Editing a nanobody against the helical face of VHS1009

The site on the VHS1009 protein posed a mixed chemical problem. Its largely helical surface put greasy methionine, leucine and phenylalanine side chains beside polar ones, so a binder had to cover the former without leaving the latter short of hydrogen bonds. Nothing was measured in a lab: a computer model predicted the structures and judged each edit from the interface.

Target sequence: MLNQKWRELIKKHTGEDVKAFTVGDNQLLVKVSDMFQGLNVMGFFTEQGKTIDVREDGLLITLD

Starting nanobody: EVQLVESGGGLVQPGGSLRLSCAASGRISSFNLLAWYRQAPGKGRELVAGILPRNVTMYADSVKGRFTISRDNAKNTLYLQMNSLRPEDTAVYYCAAWRPPRPGFYSLRPDDMNYWGQGTLVTVSS

Folding the sequences together gives this model.
């Protein structure tokens, strides 16, 4: 199931409408369609101190 | 106001390397995004690489594995290391800096950077 809470928060702070999926206990996989969308999502999460792994299938965010 | 000045461009053979520098008149640590763009003849300006706080980086697919963006906050300088250069990398390269309009609000659009350098020409030709 898509994580609607995180999708709405990302949209609010970046204007980006992205798909976000919970992975394991504490990670979020965010699908991005271009470099600007990727930078906006990464900027949002890095400002909150989250760790990001840039993968071929998306941005893997560690939420704590 | 921050001024950005690029240097290090020039003529290089295919397969060669160049290192571009971008000197800033203000503290580069005060920006949320530092980036390199390029504009080839007859084409629009395109984002090549970006660097965010804590050195989180992103690259255009066309340069992944060949180009490395980095910064030295003590020297107020942004860098682009360009390896394995190809004729299609020929362009004027611009450094750029961006700060979100509000803390925590990341809504970067193409060409919305707050500051731009004047550009440095890279020509890759045999």
């Amino acid at each position: 199931m898509l994580n609607q809470k995180w999708r709405e928060l990302i949209k609010k702070h970046t204007g980006e409408d992205v798909k976000a999926f919970t992975v394991g206990d504490n990670q979020l996989l965010v699908k991005v369609s271009d470099m600007f969308q990727g930078l906006n999502v990464m900027g949002f999460f890095t400002e909150q101190g989250k760790t990001i792994d840039v993968r071929e299938d998306g941005l893997l965010i560690t939420l704590d | 106001e921050v001024q950005l000045v690029e240097s290090g461009g020039g003529l290089v053979q295919p397969g060669g390397s160049l290192r571009l520098s971008c000197a800033a008149s203000g503290r580069i640590s005060s920006f949320n995004l530092l980036a390199w763009y390029r504009q080839a003849p007859g084409k629009g300006r395109e984002l090549v690489a970006g660097i965010l706080p804590r050195n989180v980086t992103m690259y255009a697919d066309s340069v992944k594995g060949r180009f490395t963006i980095s910064r030295d906050n003590a020297k107020n300088t942004l860098y682009l290391q360009m390896n394995s250069l190809r004729p299609e990398d020929t362009a004027v390269y611009y450094c750029a800096a961006w700060r979100p309009p509000r803390p925590g609000f990341y809504s970067l659009r193409p060409d919305d950077m707050n500051y731009w350098g004047q550009g440095t020409l890279v020509t890759v030709s045999s």

Numbering is sequential along each chain rather than by an antibody scheme. Initially, the binder's CDR2, helped by L33 and L47, covered the target helix around M35, L39 and M42, while CDR3 reached target H13, F36, N40 and E47. Each variant was made from the running best, beginning with this nanobody.

1. Y59D/L108F changed binder Y59 in CDR2, which grazed target M35, and L108 in CDR3, which lay against target F36 and hydrogen-bonded through its backbone to N40. Predicted binding was about the same, and neither edit was kept. F108 retained that bond and added packing against target L39 and N40, while binder R54 lost contact with target G49. The wider aromatic contact brought no net gain in this pairing.

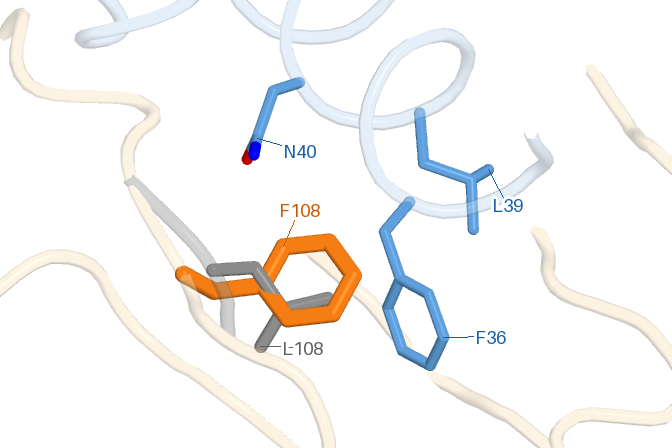
L108F beside target F36, L39 and N40, with the old side chain gray, the new one orange and target residues blue. Dashes in these pictures mark polar contacts in a single prediction; a bond that most other predictions lack is treated as absent in the text.

2. T57M/P103N replaced CDR2's T57, which brushed target M42 and V54, and CDR3's P103, which brushed target E47. The variant underperformed badly in silico and was dropped. It could not be placed reliably on the target. Methionine's bulk or the loss of proline's rigidity may have disturbed a loop, but neither edit could be blamed individually.

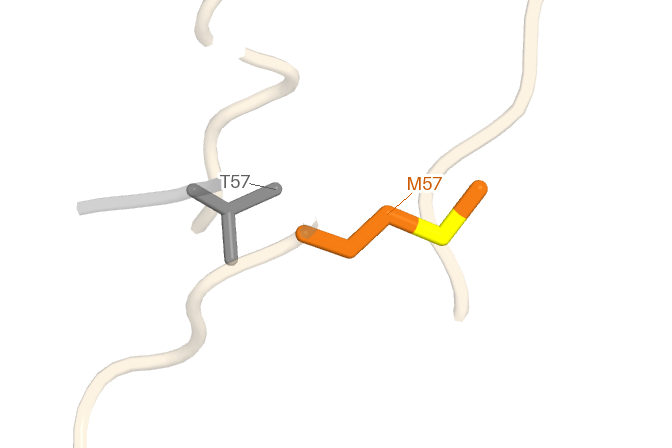
T57M, with no target residue close enough to draw.

3. P110R replaced a CDR3 proline that rested on target F36. The variant was predicted to bind more tightly and became the running best. Arginine rested on the same ring, so the contacts did not explain the gain. Proline restricts backbone angles and lacks an amide hydrogen, and removing it may have let the loop settle better.

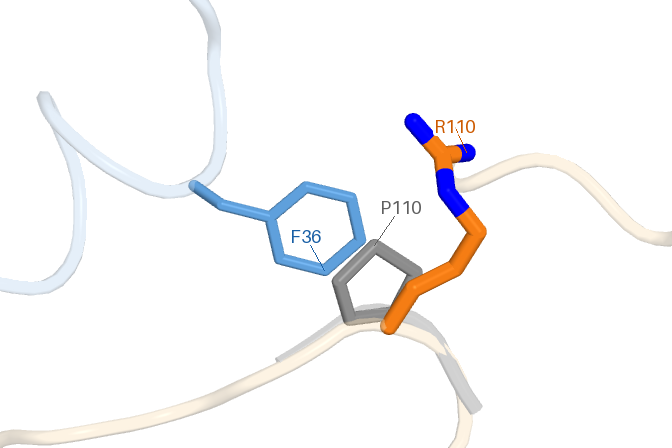
P110R beside target F36.

4. I28L altered a CDR1 residue with no lasting target contact. Predicted binding hardly moved, and the edit was left behind. Leucine also stayed clear of the target, so shifting the branch point probably mattered little.

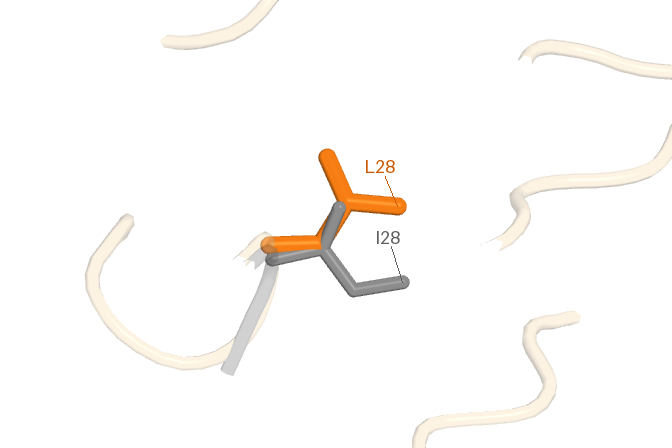
I28L, with no target residue near enough to show.

5. T57K put a long, positive side chain where binder threonine had skimmed target M42 and V54. It performed about as well as the running best in silico and was not adopted. Lysine made the same marginal contacts, suggesting that length alone was no obstacle here.

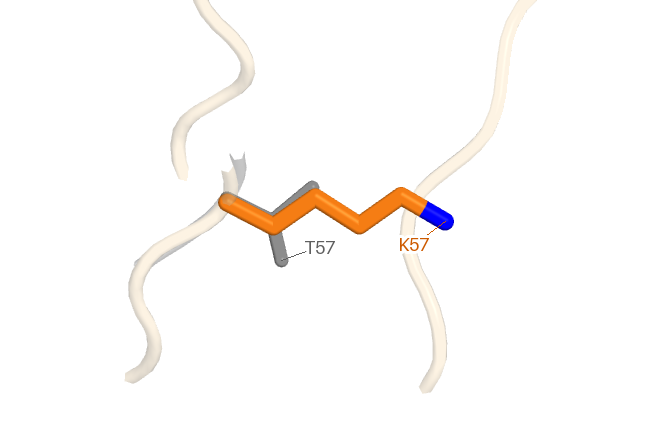
T57K, with no target residue within drawing range.

6. R109Y replaced a CDR3 arginine that formed a salt bridge with target E16. Computed binding was essentially unchanged, and arginine stayed. Tyrosine found no stable partner, so the bridge seemed dispensable, as ion pairs exposed to water often are.

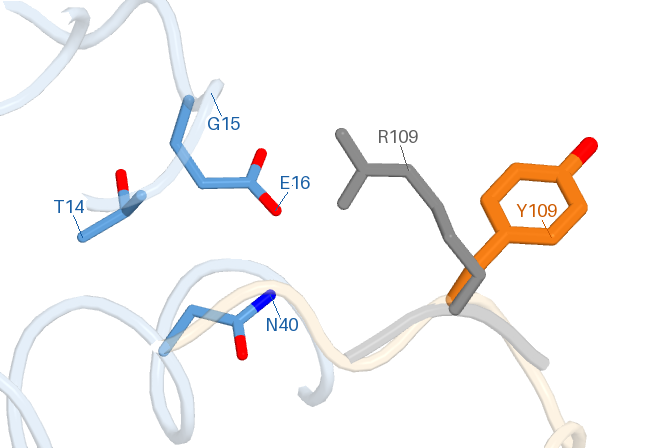
R109Y with target T14, G15, E16 and N40.

7. L52V shortened a CDR2 side chain lying against target L39, M42 and G43. The edit was predicted to boost binding and was carried forward. Valine still met M42 and G43, binder V56 now reached target I52, and binder Y106 gained a hydrogen bond to target E47. Meanwhile, binder R54 lost its bond to the target K50 backbone, and binder M58 drew away from target L39. The smaller hydrophobe may have let both loops seat more favorably.

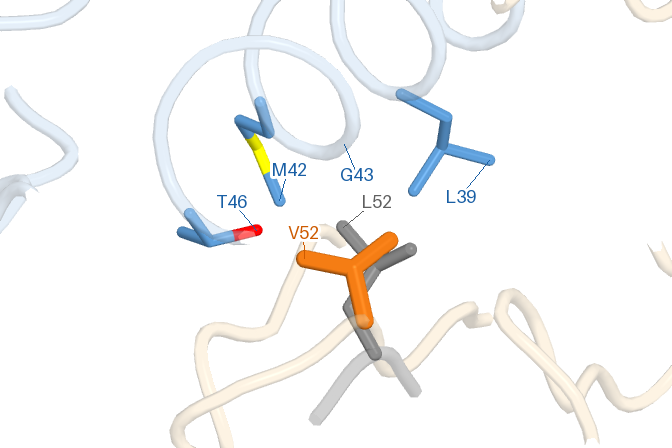
L52V with target L39, M42, G43 and T46.

8. F105Y added a hydroxyl to the CDR3 ring resting on target H13. The modelled effect was neutral, so phenylalanine remained. Tyrosine touched both H13 and K12 of the target, and the binder P53 backbone gained a hydrogen bond to target T46. These additions may only have repaid the cost of displacing water.

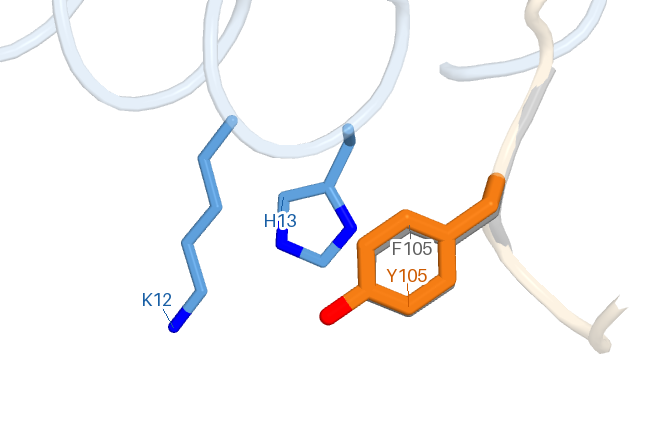
F105Y beside target K12 and H13.

9. G50M introduced a side chain at a CDR2 glycine that lay just within reach of target M35 and L39. The variant was predicted to bind far more weakly and was discarded. No dependable bound arrangement emerged. Glycine probably left space that the target helix or neighboring binder residues needed.

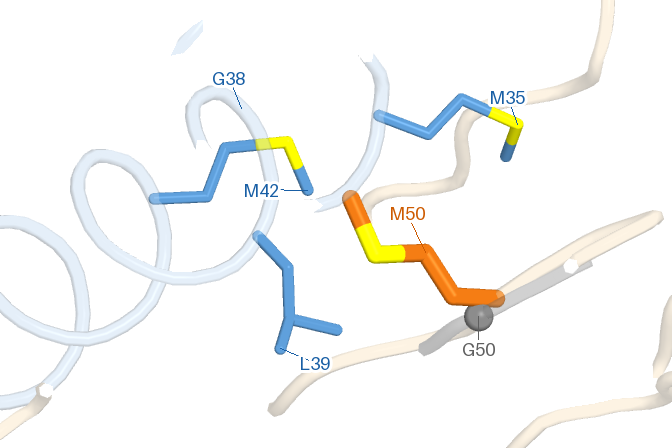
G50M with target M35, G38, L39 and M42.

10. R110Y exchanged the binder arginine lying on target F36 for an aromatic residue. Predicted binding held level, and R110 was retained. Tyrosine also lay on F36, while binder R109 gained contact with that ring and a salt bridge to target D34. Position 110 apparently did not require a positive charge.

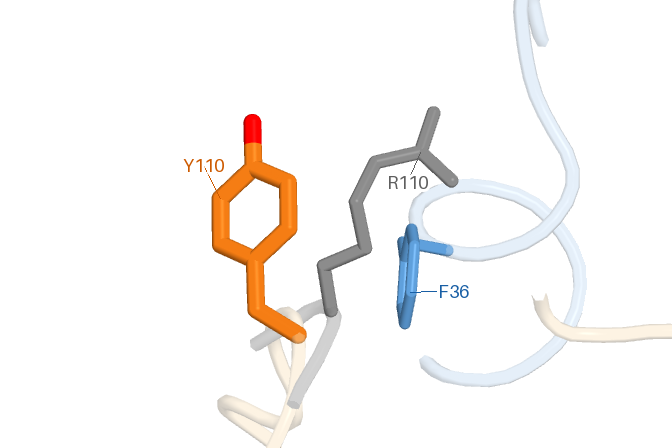
R110Y beside target F36.

11. P53S/T57A changed CDR2's P53, which by then sat against target T46, and T57, still at the fringe of target M42 and V54. The pair outperformed the running best in silico, and both edits were kept. Serine had no persistent target contact, and alanine's remained faint. A more relaxed CDR2 backbone was plausible, but the contacts gave no explanation and neither edit was tested alone.

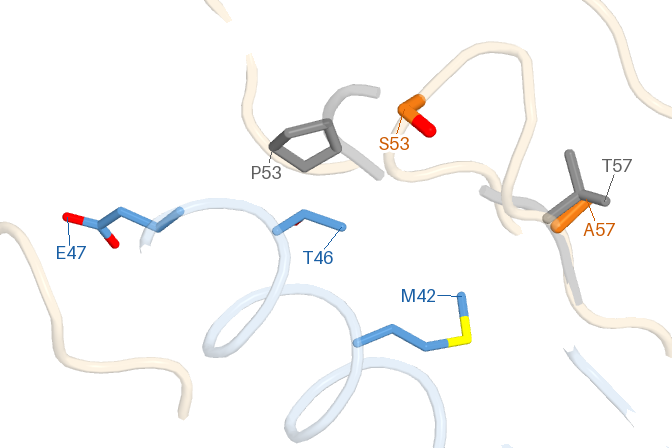
P53S/T57A with target M42, T46 and E47.

12. N114S trimmed a CDR3 residue that did not consistently touch the target. It made no appreciable difference to predicted binding and was set aside. Serine was equally uninvolved, as might be expected of a mild polar swap outside the interface.

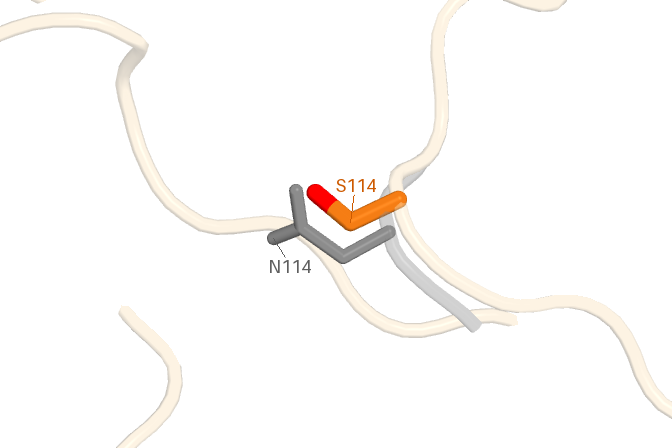
N114S, with no target residue close enough to show.

13. N55D placed a negative charge at a CDR2 position lacking a regular target partner. The computed result was a near tie, leaving asparagine in place. Aspartate found no partner either, so its charge probably faced solvent.

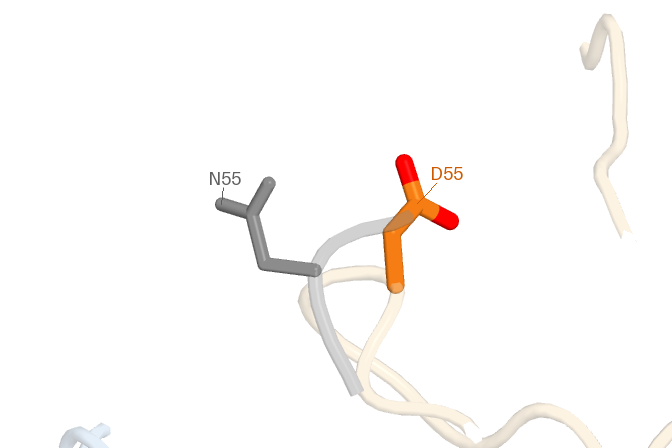
N55D, with no target residue near enough to draw.

14. W98Y reduced the size of a CDR3 aromatic that had no sustained target contact. The variant was predicted to bind more tightly and became the running best. Tyrosine did not engage the target either, but binder N32 gained a hydrogen bond to target T46, and binder S53 settled against that threonine. Binder G104 lost its backbone bond to target H13, while binder Y106 and R110 eased off target F44 and F36, respectively. The effect looked indirect, perhaps a repacking that shifted the loops toward T46.

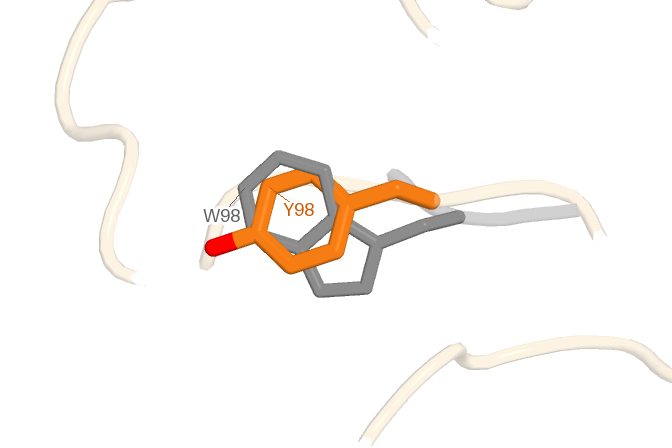
W98Y, with no target residue within drawing range.

15. P103K replaced the CDR3 proline at the edge of target E47. Predicted binding stayed much the same, and the edit was not kept. Despite its complementary charge, lysine formed no salt bridge with E47. Binder L47 and L108 picked up target L39, and binder R110 returned to target F36, without evident benefit.

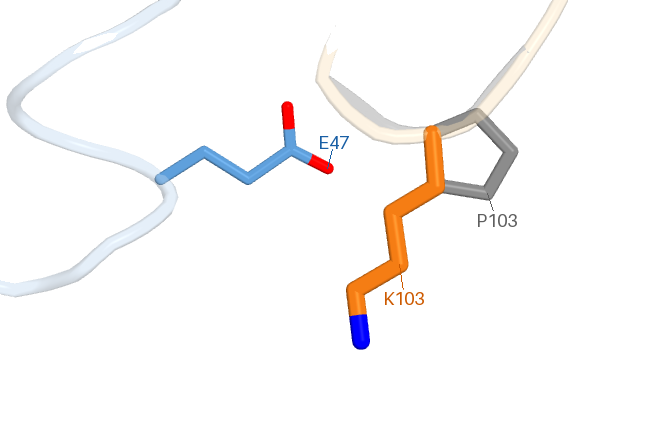
P103K beside target E47.

16. R110P restored the original proline where binder arginine now only grazed target F36. The reversal was predicted to diminish binding sharply, so arginine stayed. Proline sat more fully against F36, yet binder N32 and S53 both lost their hold on target T46. Since tyrosine had been tolerated here, proline's backbone constraint was a likelier cause than the missing charge.

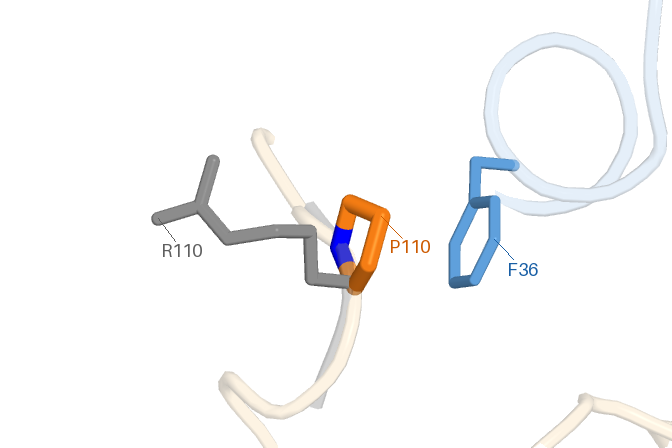
R110P beside target F36.

The best design overall was variant 14, carrying L52V/P53S/T57A/W98Y/P110R. It was predicted to bind far more tightly than the starting nanobody, with a confidently modelled interface.

Final sequence: EVQLVESGGGLVQPGGSLRLSCAASGRISSFNLLAWYRQAPGKGRELVAGIVSRNVAMYADSVKGRFTISRDNAKNTLYLQMNSLRPEDTAVYYCAAYRPPRPGFYSLRRDDMNYWGQGTLVTVSS

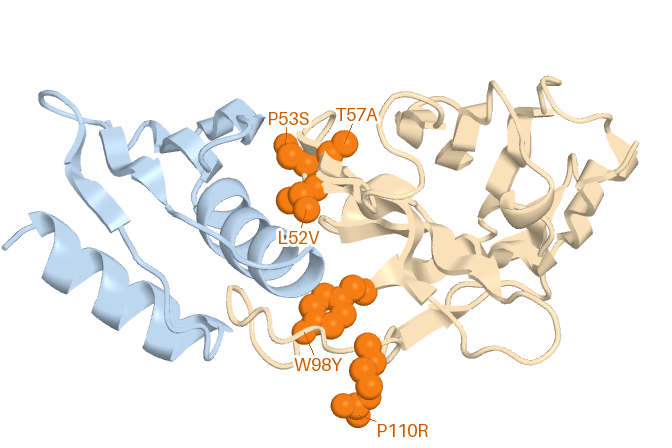
The final complex, with the target pale blue, the binder pale orange and side chains that differ from the start as orange spheres.

For this target, the predictions favored a hydrophobic core with polar contacts around it. Binder L33, L47, V52, V56, M58 and L108 together covered target M35, F36, L39, M42 and I52. In CDR3, aromatic F105 lay on target H13, and Y106 lay across target N40, G43 and E47. The backbones of binder G104, Y106 and L108 hydrogen-bonded to target E47, H13 and N40, respectively, while the small polar N32 and S53 met target T46. Several of these positions were never varied, so their roles rested on modelled contacts alone.

The preferred edits mostly removed bulk or constraint from the binder: valine over leucine at 52, tyrosine over tryptophan at 98, serine at 53 together with alanine at 57, and arginine, or about equally tyrosine, over proline at 110. The predictions argued against filling the space at G50 with methionine, returning proline to 110, or combining T57M with P103N. New peripheral charges and extra contacts did not by themselves improve predicted binding, which appeared to depend more on how well the loops could settle around the helix.